Mutations in a nanobody designed against an archaeal ACT domain protein

The target was an ACT domain protein from an uncultured archaeon.

Target sequence: MKQLTIVTDDRVGLLADISYILGRSRINIDSISAGVAGGKAFINLSINDASRATALLKTNKYEVVESDMLVVKLPDTPGELAAVSKKLTDANISIQSVAVLAKGENVVFDGIKVDKIESARKLLKEYIDFEK

Starting nanobody, numbered sequentially along the chain: QVQLVESGGGLVQPGGSLRLSCAASGFTFRNYIMSWVRQAPGEGFEWVSSIITNGGTFDGDSAKGRFTTSRDDAKNTLYLQMSNLQPEDTGVYYCATIRVYGDHITLDSWGQGTQVTVSS

Co-folded model of the target and the binder:
Amino acid sequence: MKQLTIVTDDRVGLLADISYILGRSRINIDSISAGVAGGKAFINLSINDASRATALLKTNKYEVVESDMLVVKLPDTPGELAAVSKKLTDANISIQSVAVLAKGENVVFDGIKVDKIESARKLLKEYIDFEK
Amino acid sequence: QVQLVESGGGLVQPGGSLRLSCAASGFTFRNYIMSWVRQAPGEGFEWVSSIITNGGTFDGDSAKGRFTTSRDDAKNTLYLQMSNLQPEDTGVYYCATIRVYGDHITLDSWGQGTQVTVSS
């Protein structure tokens, strides 16, 4: 299973439309999690055909996050990013860049570019479930 | 208590045009993907088109270039504009809601249908 993150303007019907587009091409979605901040929706998909899904999503004008960037949901409180950075460093995962992607009332979505994306995803599993 | 009521069918000559309507109630129409499906006499159901919540359309082979699907979310109404109609377009036209199950798409709720007859 591979993971994709979609970033788009939030709107009603968004998940239904994405599910239909992928389902028409028989791409199986194993799991979905979605979060909203700053008028943007962040959608994590666990799927078995990431290459075809990325192509379809881009054709339908959705932005798919780069494969070496991990999108994390953090509380908007001091020290949260530092704690994540320490977890990555302690696991010998190099942080190549960090960008704030969206900021809500009590939440921040950050993009973290790393050298070992699959290891980072495993390590930060609780931060990539956007529904918590 | 989803209700879908098709209208606008009738008798038309080959080459003619019709506009079908589907009035929806009992659900929040703007949040639903909608489809047109038809059934010719003695045949199975044929998918005609679908329209997603942002207004994007997907057309079946029989609809390409001749039929246009649209929605008016303020009026809870789905439309099918049909042009250059031919006798093989004769049948009952249904509107339906869509349900997606992973990689499967099924039609969930259906209307009663409206008859389209193309004949000289």

All structures and binding effects described here, however plausible, were computed rather than measured.

Design 1 carried F58T in CDR2, and predicted affinity fell sharply. F58 had packed against Y20 and R24 on a target helix, and without it no reliable binding arrangement was found. A short, branched threonine probably could not cover those long side chains. The starting nanobody remained the parent sequence, the best so far and the basis for the next design.

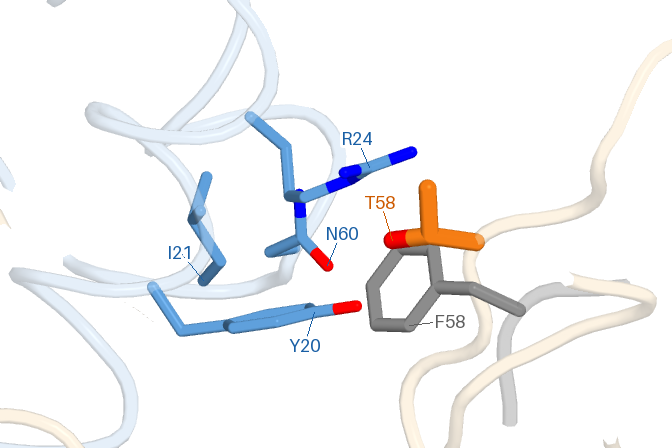
F58T near target Y20, I21, R24 and N60, with the old side chain gray, the new one orange and target residues blue. The close-ups each come from a single predicted structure, whose polar contacts are dashed; the description keeps to bonds found in a majority of the models.

Design 2 combined I52H in CDR2 with D103N and I105L in CDR3. Predicted binding was greatly reduced, and the set was dropped. I52 had rested on target D17 and Y20, D103 on target R26 and N28, and I105 on target Y20, G23 and R24. The variant could not be placed with confidence, so the effects of added polarity, lost charge and altered branching could not be separated.

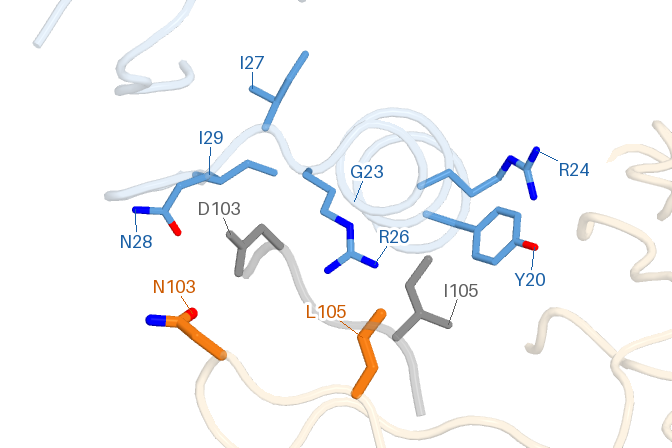
I105L and D103N, overlaid on the parent complex, near target Y20, G23, R24, R26 and N28.

In design 3, the CDR2 mutation N54S was predicted to stabilize the complex, and it entered the parent sequence. Both asparagine and serine hydrogen-bonded to target D17 through their backbone, so the contacts did not explain the gain.

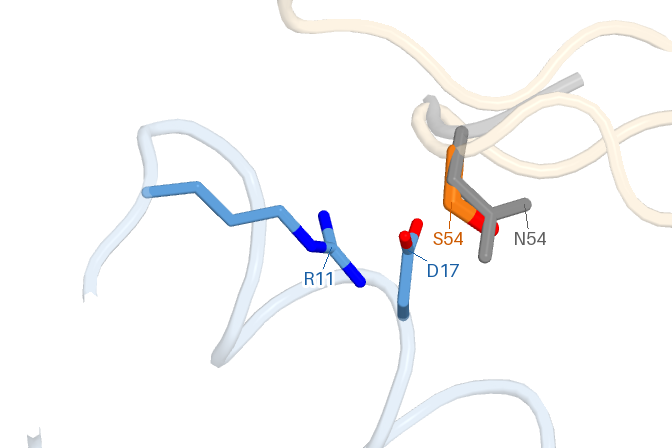
N54S near target R11 and D17.

Design 4 changed the neighboring residue with T53Q, which lowered predicted affinity steeply and was discarded. T53 had hydrogen-bonded to target R11, D17 and the G13 backbone, packed against G13 and D17, and bonded to D17 through its own backbone as well. The glutamine variant had no dependable binding geometry. Its longer side chain presumably carried the polar group beyond the reach of these close partners.

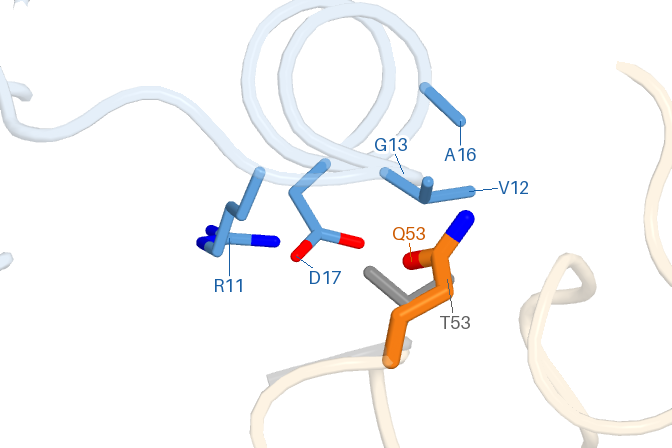
T53Q, overlaid on the parent complex, near target R11, G13 and D17.

Design 5 introduced I33Y in CDR1 together with I52F and F58W. The combination was predicted to destabilize the complex severely and was not kept. All three original residues had touched target Y20, with I33 also reaching A16. The variant's position on the target was uncertain. Larger rings may have crowded the space around Y20, although no single mutation could be blamed.

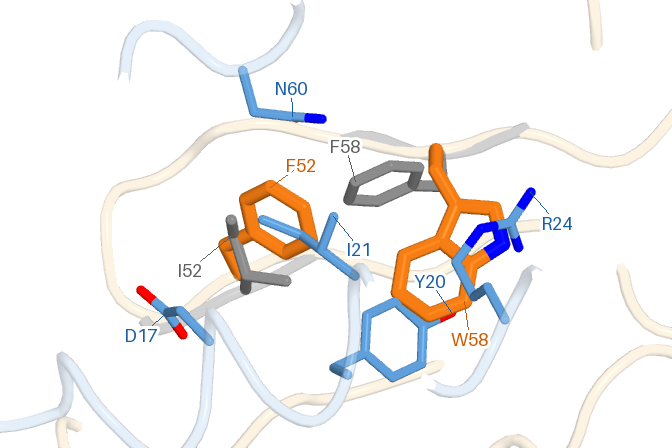
F58W and I52F, overlaid on the parent complex, near target D17, Y20, I21 and R24.

With S54E, design 6 showed a large fall in predicted affinity, so serine stayed. The backbone of S54 had bonded to target D17, whereas the variant yielded no trustworthy complex. Glutamate likely brought an unwelcome negative charge close to that aspartate, a problem that neither serine nor asparagine posed.

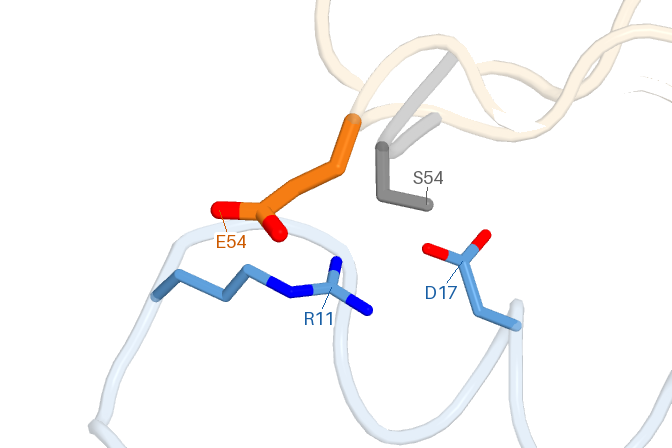
S54E near target R11 and D17.

Design 7 made the single mutation I52S, and predicted binding was much reduced. Isoleucine had packed against target D17 and Y20, but with serine the nanobody had no well-defined placement. A small polar residue probably left this part of the helix uncovered. I52 was retained.

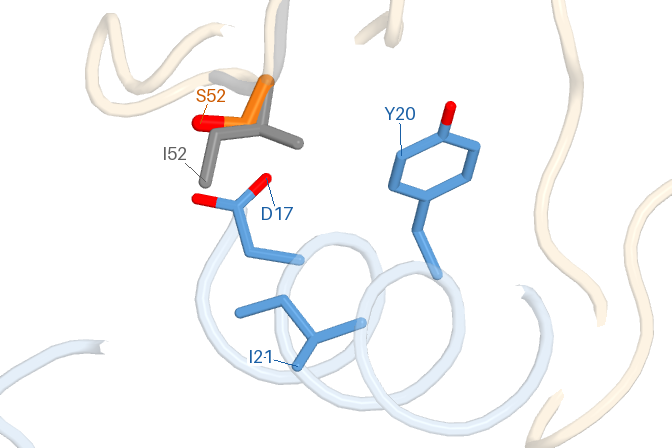
I52S, overlaid on the parent complex, near target D17, Y20 and I21.

Design 8 joined I52T and F58M to the CDR3 mutation G102Q. Predicted affinity fell, and the parent sequence stood. T52 packed against target D17 and I21 but no longer Y20, while M58 preserved the contacts with Y20 and R24. Q102 only grazed target I29, D30 and S31, much as glycine had grazed G23, I27 and N28. Elsewhere, T53 lost its bond to the target G13 backbone, D103 left target R26, and I105 left target R24. The interface appeared to have loosened, through no identifiable single mutation.

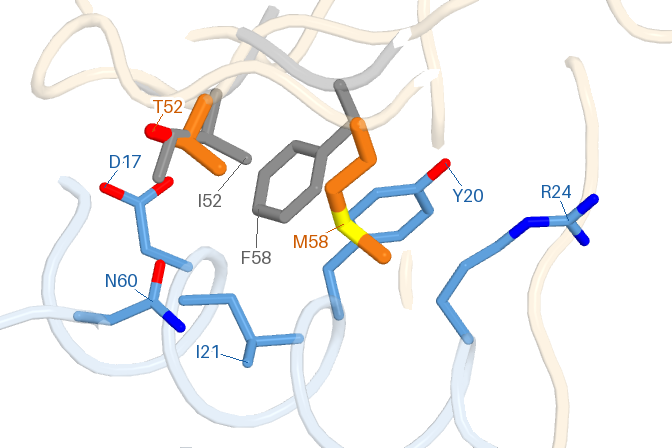
F58M and I52T near target D17, Y20, I21 and R24.

In design 9, H104V in CDR3 left predicted binding essentially unchanged and was not adopted. Neither residue made steady contact with the target, which probably explained the tolerance.

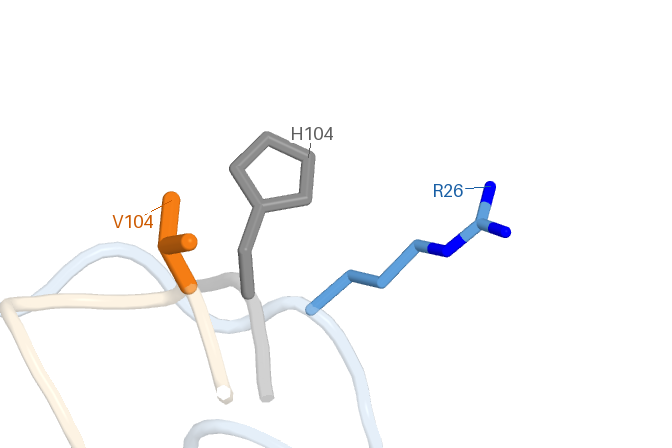
H104V near target R26.

Design 10 carried I52P, F58V and D103G, which together were predicted to destabilize the complex strongly. No credible bound structure emerged, and the mutations were set aside. The original side chains had covered target D17, Y20, R24, R26 and N28. Each replacement offered less packing surface, and proline may also have distorted CDR2, but their contributions were not resolved.

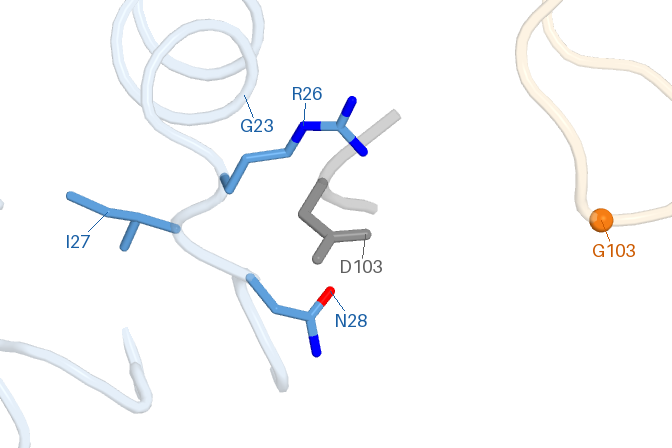
D103G, overlaid on the parent complex, near target G23, R26, I27 and N28.

Design 11 introduced S50P in CDR2, with little change in predicted affinity. Proline still packed against target Y20 but lacked serine's hydrogen bond to it, while binder D61 gained a salt bridge with target R24. Either these changes offset each other or the hydrogen bond mattered little. The parent sequence kept S50.

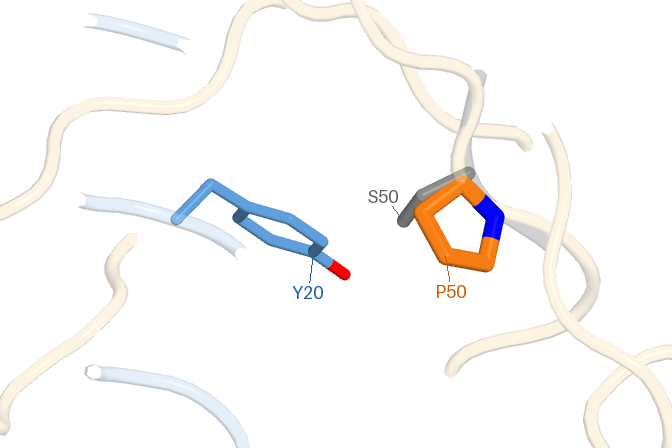
S50P near target Y20.

For design 12, the mutation was I52L. Predicted binding was improved, and leucine was carried forward. It maintained the packing against target D17 and Y20 and also reached I21. Since leucine and isoleucine are alike in size and hydrophobicity, the gain probably came from shape, with the more distant branch fitting the helix surface better.

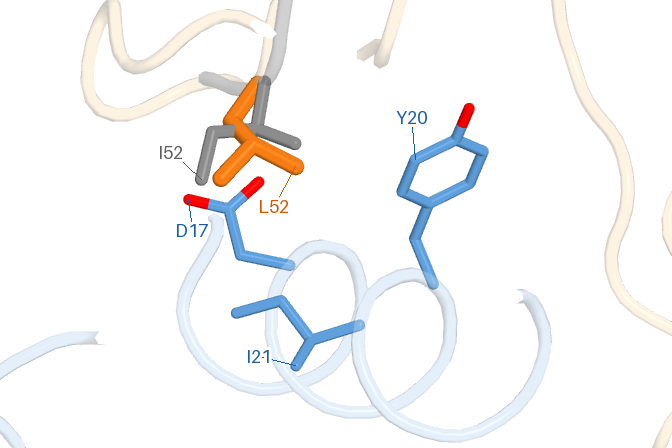
I52L near target D17, Y20 and I21.

V100T in CDR3, design 13, made no appreciable difference to predicted affinity and was not retained. Valine had packed against target S19 and Y20, whereas threonine touched only S19. The site seemed to accept either small, branched side chain.

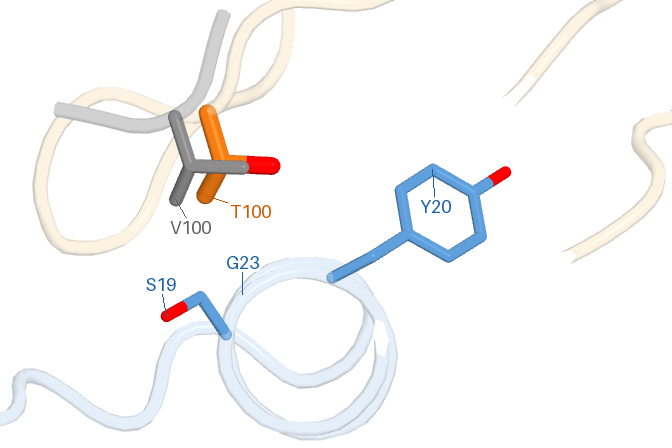
V100T near target S19, Y20 and G23.

Design 14 carried T53P. Predicted affinity dropped markedly, and T53 stayed. The variant could not be positioned reliably. Proline has neither a hydroxyl nor a backbone NH, so it presumably could not sustain threonine's hydrogen bonds with target R11, G13 and D17.

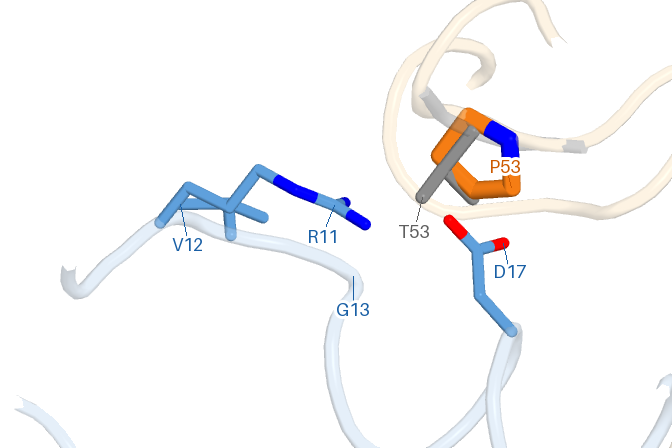
T53P, overlaid on the parent complex, near target R11, G13 and D17.

In design 15, G102A left predicted binding about the same, and the parent sequence was unaltered. Alanine only brushed target N28 and I29, a contact as marginal as glycine's. Binder D103 lost its packing against target R26 and N28 at no evident cost, suggesting that those contacts contributed little.

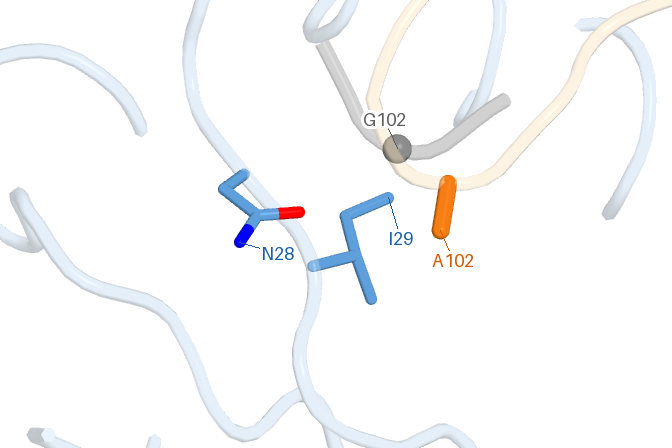
G102A near target N28 and I29.

Design 16 combined N31T in CDR1 with V100T and G102L. Predicted affinity rose, and all three entered the parent sequence. T31 packed against target V12, which asparagine had barely reached in the parent, and T100 touched target S19 and Y20 as valine had. L102 packed against target I29 and formed a backbone-to-backbone hydrogen bond with it, while D103 lost contact with target R26. Because V100T alone had been neutral, the gain plausibly came from the firmer contacts with the hydrophobic V12 and I29, although neither N31T nor G102L was tested alone.

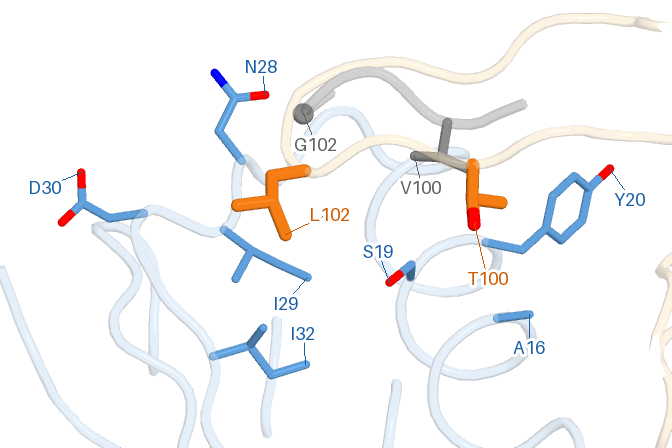
G102L and V100T near target S19, Y20, N28 and I29.

Design 17 comprised I33Y, T53K and D103I. Predicted binding was sharply reduced, and none was kept. I33 had packed against target A16 and Y20, T53 had held its hydrogen-bond network, and D103 had only skimmed target N28. The variant's binding geometry was unresolved. Loss of T53 was a likely contributor, given the single mutations there, and lysine may have been repelled by target R11. The bulk of Y33 could also have interfered.

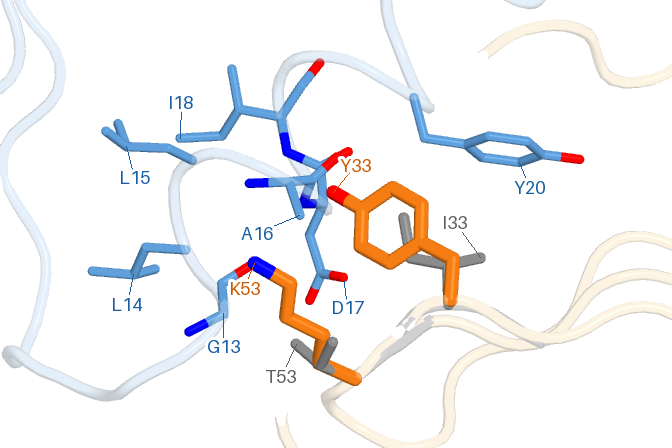
T53K and I33Y, overlaid on the parent complex, near target G13, A16, D17 and Y20.

The best design overall was design 16, carrying N31T, I52L, N54S, V100T and G102L. Its interface was modelled with confidence, and its predicted binding was far better than that of the starting nanobody.

Final sequence: QVQLVESGGGLVQPGGSLRLSCAASGFTFRTYIMSWVRQAPGEGFEWVSSILTSGGTFDGDSAKGRFTTSRDDAKNTLYLQMSNLQPEDTGVYYCATIRTYLDHITLDSWGQGTQVTVSS

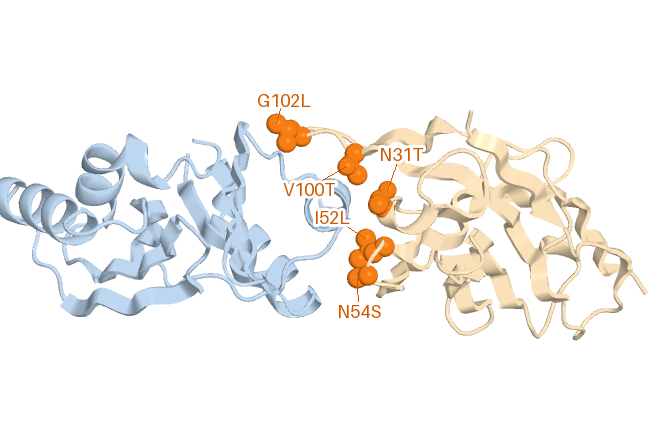
The final complex, with the target pale blue, the binder pale orange and side chains that differ from the start as orange spheres.

Overall, the predictions favored a binder that enclosed target Y20 and its helix with I33, L52, F58, I98 and I105, and that met target R11, G13 and D17 with T53. They favored a medium aliphatic side chain at binder position 52, with leucine the best tried, phenylalanine at 58, threonine at 53 and a small neutral residue at 54. At the edges, T31 against target V12 and L102 against target I29 were favored as part of a combination. Binder positions 50, 100, 102 and 104 tolerated the single mutations tried. The predictions argued against small polar residues at 52 or 58, replacement of T53, and negative charge at 54, and, less directly, against several larger aromatic side chains crowded around target Y20.